Designing a nanobody against the exodeoxyribonuclease 7 small subunit

The target is the exodeoxyribonuclease 7 small subunit from Eubacteriales.

Target sequence: MAEKKTKTIEENMIRLNEINNLMGDSSIKLEESFKLYKEGVELVEKCKKQLADVEKQIVILEEQGNKNE

Starting nanobody, numbered sequentially along the chain: QVQLQESGGGLVQAGGSLRLSCAASRSISNFFLMNWYRQPPGMQRELVATIISSGGTNYADSVKGRFTISRDRARNTVYLQMNSLKPEDTGVYYCNALGFALGLLGILNYWGQGTQVTVSS

The two are predicted to dock like this:
């Protein structure tokens, strides 16, 4: 129904888990292994950026609570 | 943290054979692509052979039919059997392991220190 244009960190993690399972499959072909590895690297970097944004927000909230200034 | 240790390099006459080993300090089950590269003197590092999770292999054209990559998961070791060696096979040979550590959002890309192979004419 509704289509998201921007994937959430949860959606990206689900795909990353799927890639990990596919790459470990005993029937995986060479070309597909390279393709999935490249996609996985891109998704890891995307997830890292998404987590860094969340961590930054947590630090800001902690500083606001501590500054009390 | 995974350490890769290459061994088995040396000096050999053309036509000879060597077997390189790459021992991993931990299980290699998280590594979906295991590679051998080489760097000839004064040249860029080049891919020589790949083995994937299914056991599928791929080789550079210059070594097809002469080199065989294999792995022993129980010993966490990848091998490169090099037969019919030529002077142009001279170089430093590096083991490389690629994979993911999803619990840490980690890209696993480890290299060994390299082992010298010198093939004399």
């Amino acid at each position: 129904m509704a289509e998201k244009k921007t994937k959430t960190i949860e959606e990206n993690m689900i795909r990353l888990n799927e890639i990990n399972n596919l790459m470990g499959d005993s029937s995986i072909k060479l070309e597909e292994s390279f393709k999935l590895y490249k996609e996985g690297v891109e998704l890891v970097e995307k997830c890292k950026k998404q987590l860094a944004d969340v961590e930054k927000q947590i630090v800001i909230l902690e500083e606001q609570g501590n500054k009390n200034e | 943290q995974v350490q890769l240790q290459e061994s088995g390099g040396g000096l050999v006459q053309a036509g000879g054979s060597l077997r390189l080993s790459c021992a991993a300090s931990r299980s290699i089950s998280n590594f979906f692509l295991m590679n051998w590269y080489r760097q000839p003197p004064g040249m860029q590092r080049e891919l020589v052979a790949t083995i994937i999770s299914s056991g599928g292999t791929n080789y550079a054209d210059s070594v097809k039919g002469r080199f065989t990559i294999s792995r022993d998961r129980a010993r966490n070791t990848v091998y490169l059997q090099m037969n019919s060696l030529k002077p142009e096979d001279t170089g430093v040979y590096y083991c490389n392991a690629l994979g993911f550590a999803l619990g840490l959002l980690g890209i696993l890309n480890y290299w060994g220190q390299g082992t010298q192979v010198t093939v004399s004419s």

All structures and outcomes here are a model's predictions, and none has been checked by experiment.

1. Q: The starting nanobody is the first working design, and it has no reliable placement on the target from which to read contacts. What does T57N/L102P, in its CDR2 and CDR3 loops, do?

A: The variant underperforms in silico and is dropped. It also lacks a dependable placement, so contacts cannot explain why.

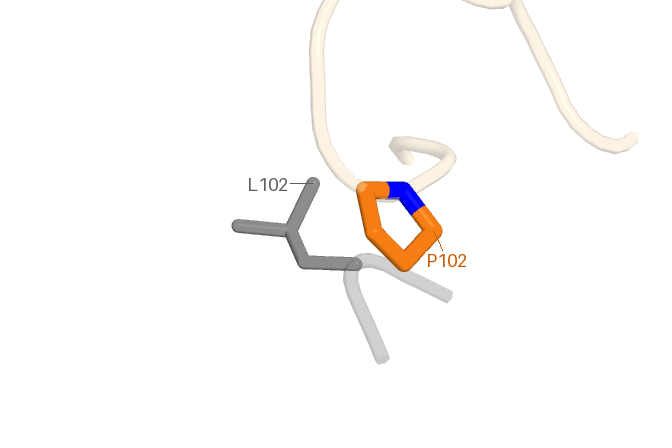
L102P, with the old binder overlaid on the new pose and no target residue near enough to draw; close-ups show old side chains gray, new ones orange and target residues blue. These views use one predicted model apiece and draw its polar contacts as dashes; the text counts only contacts that most of the models share.

2. Q: How does S54V/F100M fare, replacing the binder's Ser54 in CDR2 and Phe100 in CDR3?

A: These swaps are expected to hurt. The binding position remains uncertain, and the start is retained.

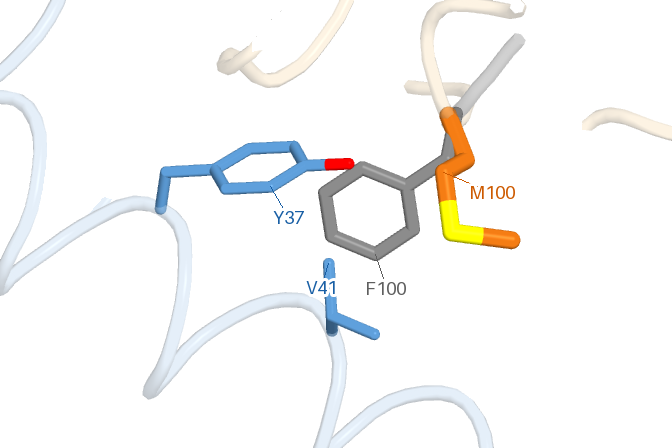
F100M near target Tyr37 and Val41, with the old binder overlaid on the new pose.

3. Q: What about T50K/L105Y, which puts a charge in CDR2 and an aromatic ring in CDR3?

A: It underperforms in silico and is discarded, with no trustworthy contacts to interpret.

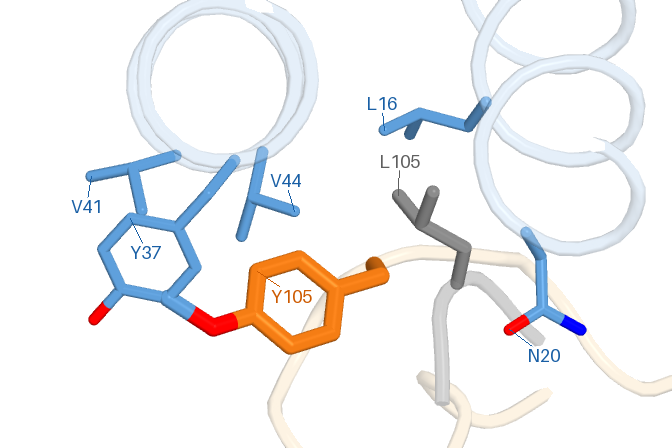
L105Y near target Leu16, Tyr37 and Val44, with the old binder overlaid on the new pose.

4. Q: G99E/F100L changes adjacent CDR3 residues, adding an acid and removing a ring. What follows?

A: The pair is expected to hurt and is set aside. No convincing arrangement emerges to suggest a cause.

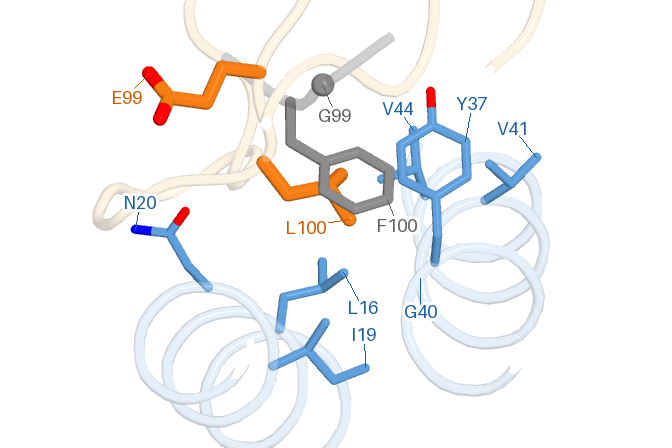
G99E/F100L near target Asn20, Tyr37 and Val41.

5. Q: L33F/G106R adds a ring in CDR1 and a long, charged side chain in CDR3. What follows?

A: The modelled interface improves, and this becomes the working design. The nanobody now has a defined position, with its Phe33 against target Met23, Ser33, Phe34 and Tyr37, and its Arg106 grazing target Val44. A ring plausibly suits that largely hydrophobic helical patch, though the swaps are not separated.

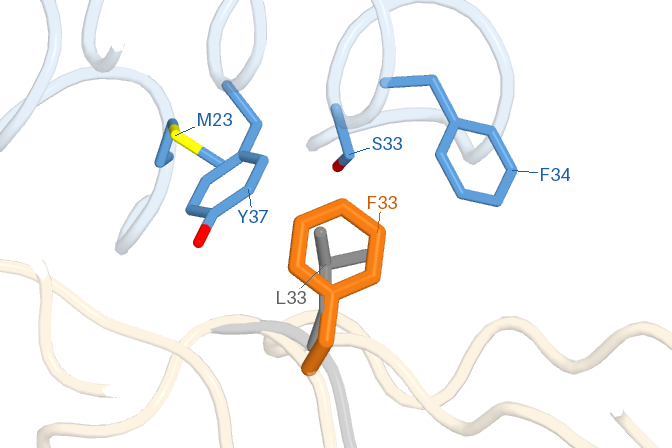
L33F among target Met23, Ser33, Phe34 and Tyr37.

6. Q: Binder Phe32 in CDR1 rests on target Asn20 and Met23, while binder Arg106 skims target Val44. What does F32I/R106W do?

A: The modelled interface deteriorates sharply, so neither swap is kept. The defined placement is lost, perhaps through removing one ring, adding a bulky one elsewhere, or both.

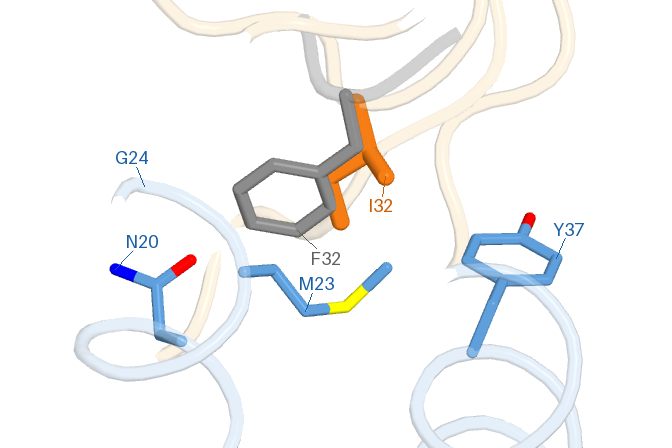
F32I near target Asn20, Met23, Gly24 and Tyr37.

7. Q: F32I/S54I replaces the same ring along with binder Ser54, which lies against target loop residues Ser26, Ser27 and Ile28 and hydrogen-bonds to the Ile28 backbone. How does it fare?

A: It underperforms badly in silico and is dropped. Placement is again unreliable. The shared F32I is a suspect, but is never tested alone.

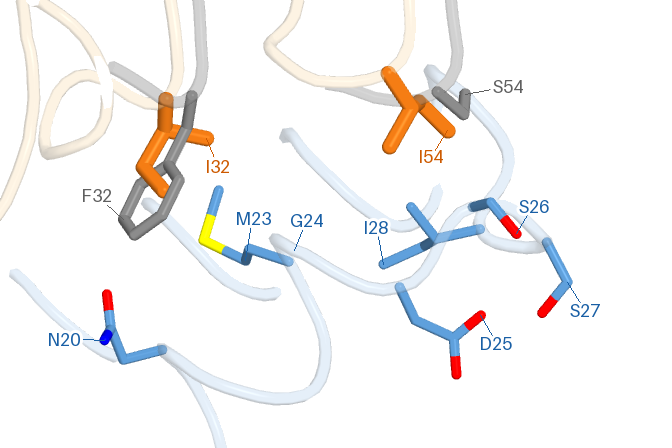
F32I/S54I near target Asn20, Met23, Ser26 and Ile28.

8. Q: In CDR3, Val replaces both Leu102, which contacts target Leu16 and Asn20, and Ile107, which contacts target Val41 and Val44. What is the effect of L102V/I107V?

A: It is expected to help, and both swaps carry forward. The valines keep the same partners. Smaller hydrophobic groups may fit the helices more easily, but the contacts do not explain the gain.

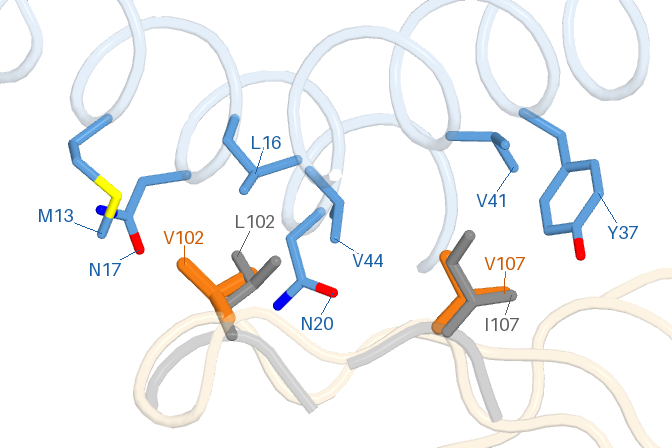
L102V/I107V beside target Leu16, Asn20, Val41 and Val44.

9. Q: Binder Ser54 still bonds to the target loop at Ile28, and Leu98 in CDR3 leans on target Tyr37. What comes of S54G/L98R?

A: The variant outperforms the working design in silico and replaces it. Binder Arg98 keeps the tyrosine contact, while Gly54 loses the hydrogen bond and only brushes target Asp25 through Ile28. Glycine may let CDR2 relax, although either swap could be responsible.

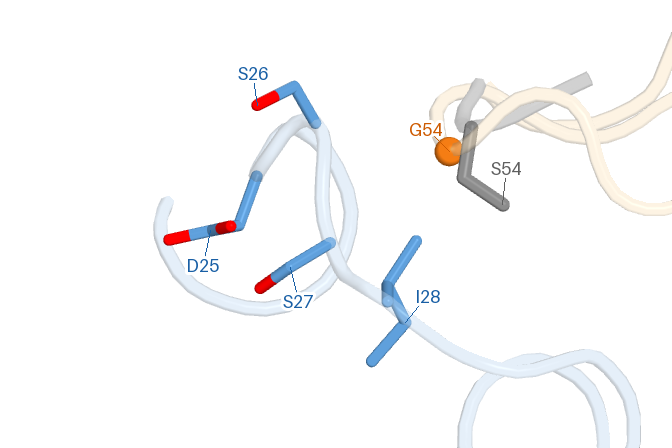
S54G beside target Asp25, Ser26, Ser27 and Ile28.

10. Q: Binder Phe32 covers target Asn20, Met23 and Gly24, and binder Ile52 meets target Ile28, Lys29, Leu30 and Ser33. Binder Ser53 hydrogen-bonds to the target's Met23 backbone and touches its Gly24, while binder Arg98 meets target Tyr37. What does F32L/I52S/S53F/R98L do?

A: It is expected to hurt greatly and is rejected. The nanobody no longer settles reliably, possibly because hydrophobic packing and a bonding hydroxyl are removed together.

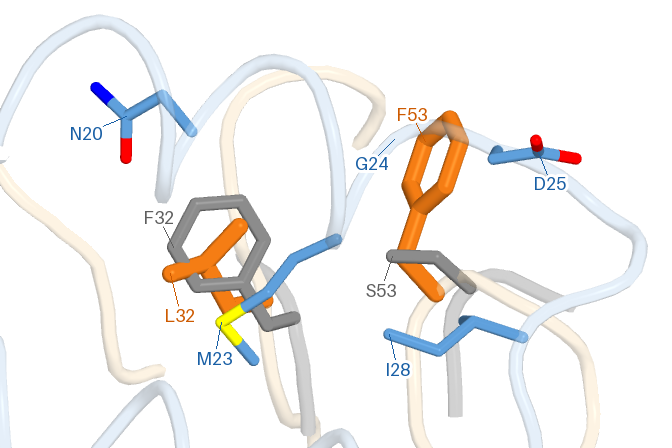
F32L and S53F near target Asn20, Met23, Gly24 and Ile28.

11. Q: Binder Arg98 lies on target Tyr37, and binder Leu105 on target Met13, Cys47 and Lys48. How does R98Y/L105I compare?

A: The modelled interface deteriorates markedly, and the working design stands. Binder Tyr98 keeps the same partner, Ile105 trades target Lys48 for Val44, and binder Val102 gains target Asn17. Such modest shifts leave the large loss unexplained.

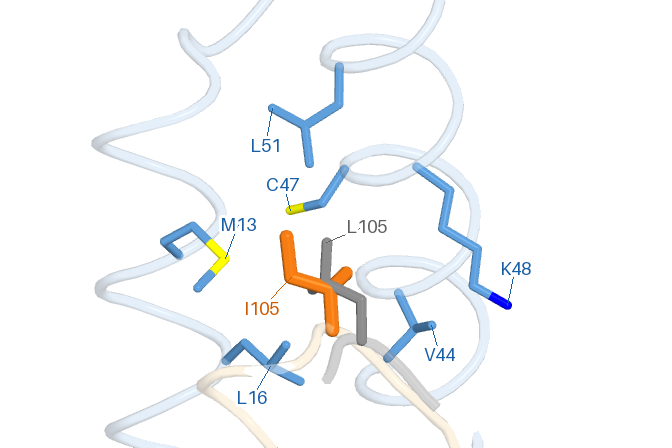
L105I among target Met13, Val44, Cys47 and Lys48.

12. Q: Binder Ile52 sits against target Ile28 through Leu30 and Ser33, while binder Phe100 spans target Tyr37, Gly40, Val41 and Val44. What happens with I52F/F100L?

A: This variant heavily underperforms in silico and is dropped. No credible placement remains. A ring at binder position 52 might crowd the target loop, but its effect is not isolated.

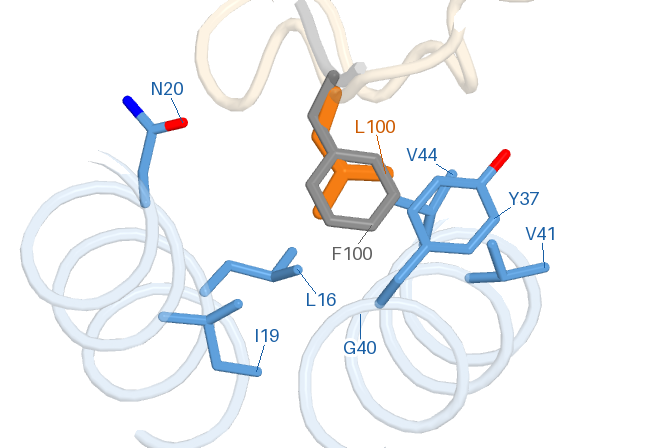
F100L near target Tyr37, Gly40, Val41 and Val44.

13. Q: Asn58 in CDR2 touches target Leu30, and binder Leu105 reaches target Met13, Cys47 and Lys48. What does N58S/L105N do?

A: It is expected to hurt considerably and is not kept. Binder Ser58 holds its contact and Val102 gains target Asn17, but binder Asn105 retains only target Cys47. A polar amide probably suits this greasy patch less than leucine does.

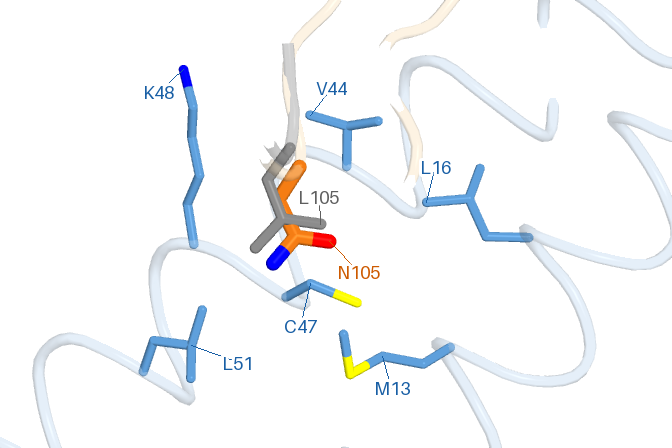
L105N near target Met13, Cys47 and Lys48.

14. Q: Binder Phe33 nestles among target Met23, Ser33, Phe34 and Tyr37, and binder Gly54 skims the target loop. What if F33L/G54S restores their starting residues?

A: The modelled interface deteriorates, so both reversions are discarded. Binder Leu33 loses target Met23 and Ser33. Binder Ser54 regains its hydrogen bond, while Thr50 and Phe100 pick up target Phe34 and Met23, respectively. These additions apparently cannot make up for losing the ring, glycine's freedom, or both.

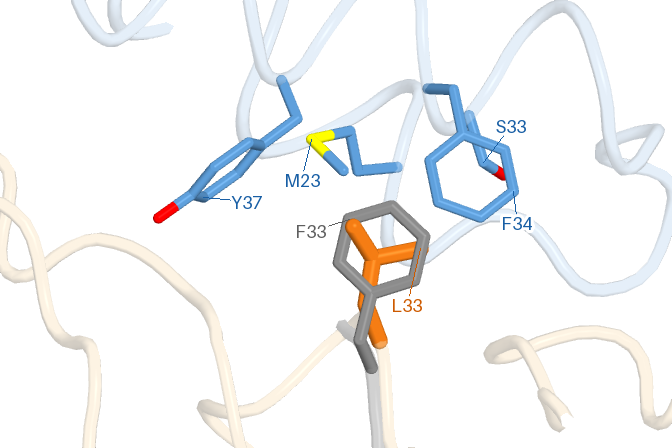
F33L among target Met23, Ser33, Phe34 and Tyr37.

15. Q: Binder Phe32 contacts target Asn20, Met23 and Gly24; binder Ile52 lies along the target loop; binder Gly56 has no steady partner; and binder Phe100 covers target Tyr37, Gly40, Val41 and Val44. How does F32N/I52P/G56A/F100L fare?

A: It outperforms in silico and becomes the working design. Binder Asn32 and the Leu100 backbone both hydrogen-bond to target Asn20. The former also meets target Met23 and Tyr37, and the leucine keeps target Tyr37, Gly40 and Val41. Binder Gly54 gains a backbone-to-backbone bond with target Met23.

Binder Pro52 and Ala56 only graze target Leu30 and Ile28, respectively, and binder Ser53, Arg98 and Val102 lose some packing. The new bonds may outweigh those losses. F100L also appeared in losing variants, so its companions probably matter.

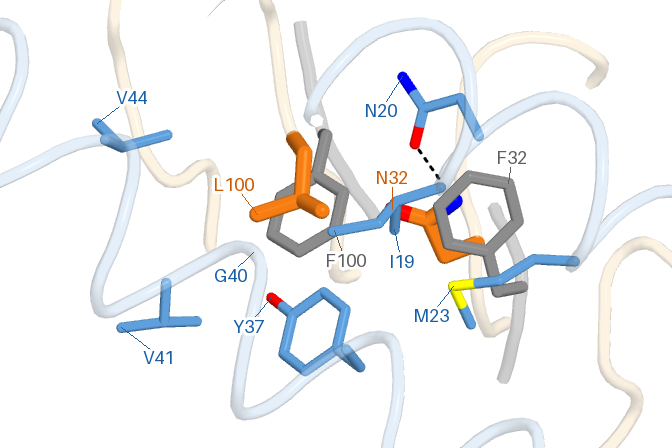
F32N and F100L around target Asn20, Met23, Tyr37 and Val41.

16. Q: Binder Arg98 now just brushes target Tyr37, and Asn109 in CDR3 has no lasting contact. What does R98L/N109D do?

A: The modelled interface deteriorates severely, and the variant is dropped. Binder Leu98 settles on target Tyr37, and binder Thr50, Val102 and Leu105 add contacts. However, binder Asn32 leaves that tyrosine, and binder Ser53 and Gly54 lose their bonds to the target's Met23 backbone. Those bonds may matter more than the added packing.

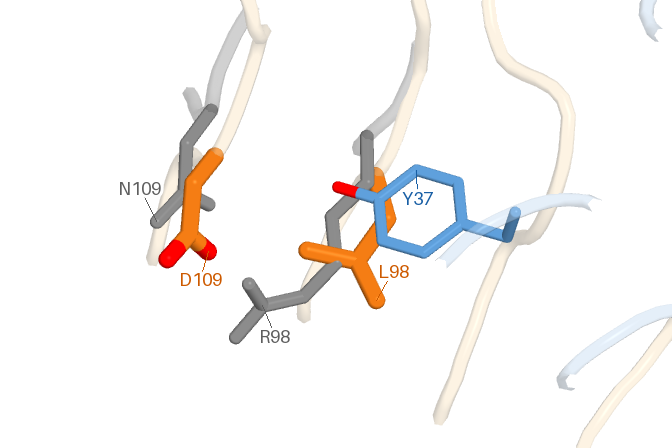
R98L/N109D with target Tyr37.

17. Q: Binder Phe33 occupies the target patch around Met23 and Phe34, while binder Leu100 bonds to target Asn20 and covers its Tyr37, Gly40 and Val41. What comes of F33W/L100Y?

A: The pair is expected to hurt substantially and is rejected. Placement becomes uncertain, suggesting that at least one site cannot accommodate a larger, more polar side chain.

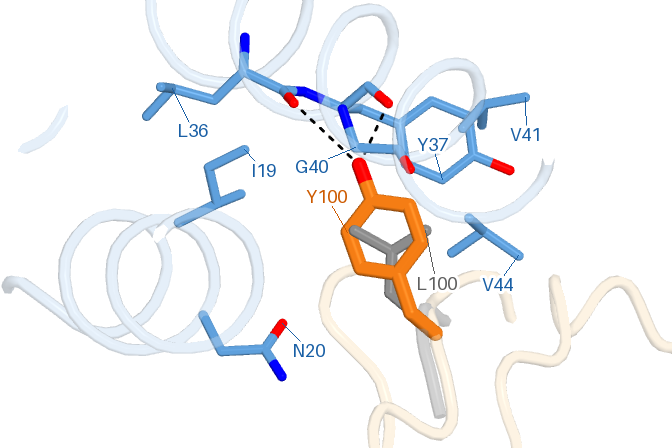
L100Y near target Asn20, Tyr37, Gly40 and Val41.

18. Q: Binder Arg98 lightly touches target Tyr37, while Ala101, Gly103 and Asn109 in CDR3 have no steady partners. How does R98L/A101S/G103A/N109D compare?

A: The modelled interface improves, and all four swaps are adopted. Binder Leu98 rests on target Tyr37, binder Pro52 on target Leu30 and Ser33, and binder Ala56 on target Leu30. The other three swapped residues still make no steady contact. Since R98L/N109D alone lost heavily, A101S/G103A makes the difference here, perhaps by shaping CDR3.

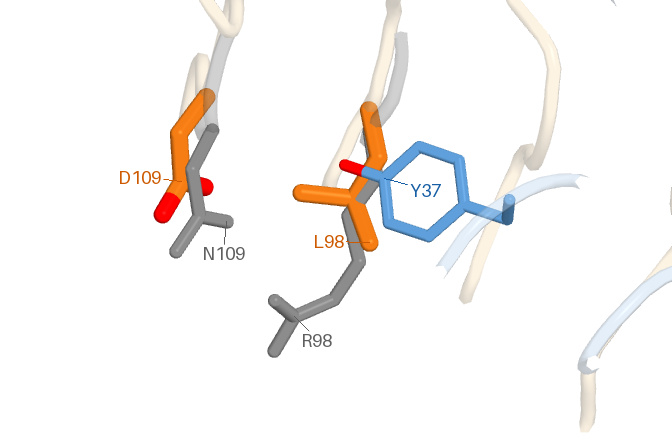
R98L and N109D with target Tyr37.

19. Q: Binder Leu105 now lies against target Cys47 and Leu51, and binder Arg106 grazes target Val44. What does L105I/R106E do?

A: The variant roughly ties in silico, so the working design stays. Binder Ile105 adds target Met13, and binder Glu106 forms a salt bridge with target Lys48. The cost of pulling water from the charges may offset their attraction.

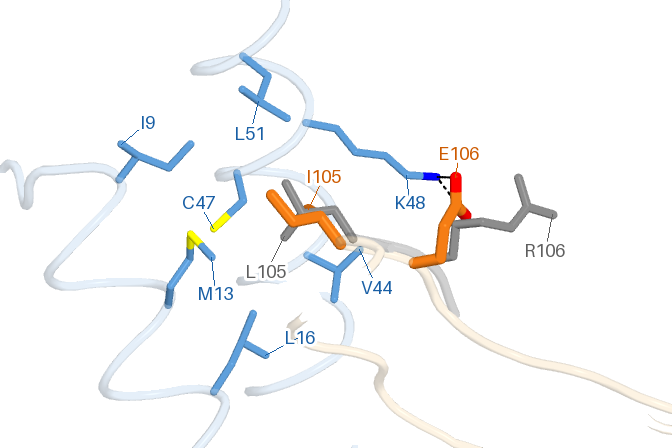
L105I/R106E near target Met13, Cys47, Lys48 and Leu51.

The best design overall is variant 18, which far outperforms the start in silico, although its predicted interface is only moderately confident.

Final sequence: QVQLQESGGGLVQAGGSLRLSCAASRSISNFNFMNWYRQPPGMQRELVATIPSGGATNYADSVKGRFTISRDRARNTVYLQMNSLKPEDTGVYYCNALGLSVALLRVLDYWGQGTQVTVSS

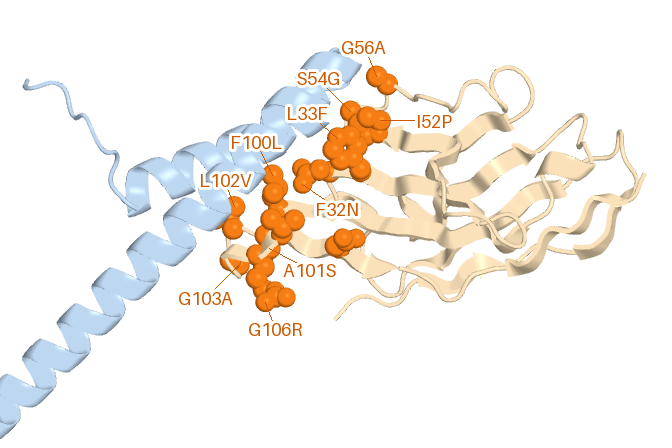
The final complex, with the target pale blue, the binder pale orange and side chains that differ from the start as orange spheres.

The predictions favor a binder that lays hydrophobic side chains along the target's helices. Binder Phe33, Leu98 and Leu100 gather around target Tyr37. Binder Val102 covers target Met13, Leu16 and Asn17, binder Val107 covers target Val41 and Val44, and binder Leu105 reaches target Cys47 and Leu51. In CDR2, Pro52, Ala56 and Asn58 meet target Leu30.

They also favor small hydrogen-bonding residues beside that core: binder Asn32 joins the Leu100 backbone in holding target Asn20, while binder Ser53 and Gly54 hold the target's Met23 backbone. Binder Ser101 and Ala103 appear to give indirect support.

Because swaps always came in groups, the warnings are tentative. The predictions disfavor variants with isoleucine at binder position 32, leucine or tryptophan at 33, bulky rings at 52 or 53, tyrosine at 100 or asparagine at 105, as well as added packing that sacrifices the bonds to the target's backbone.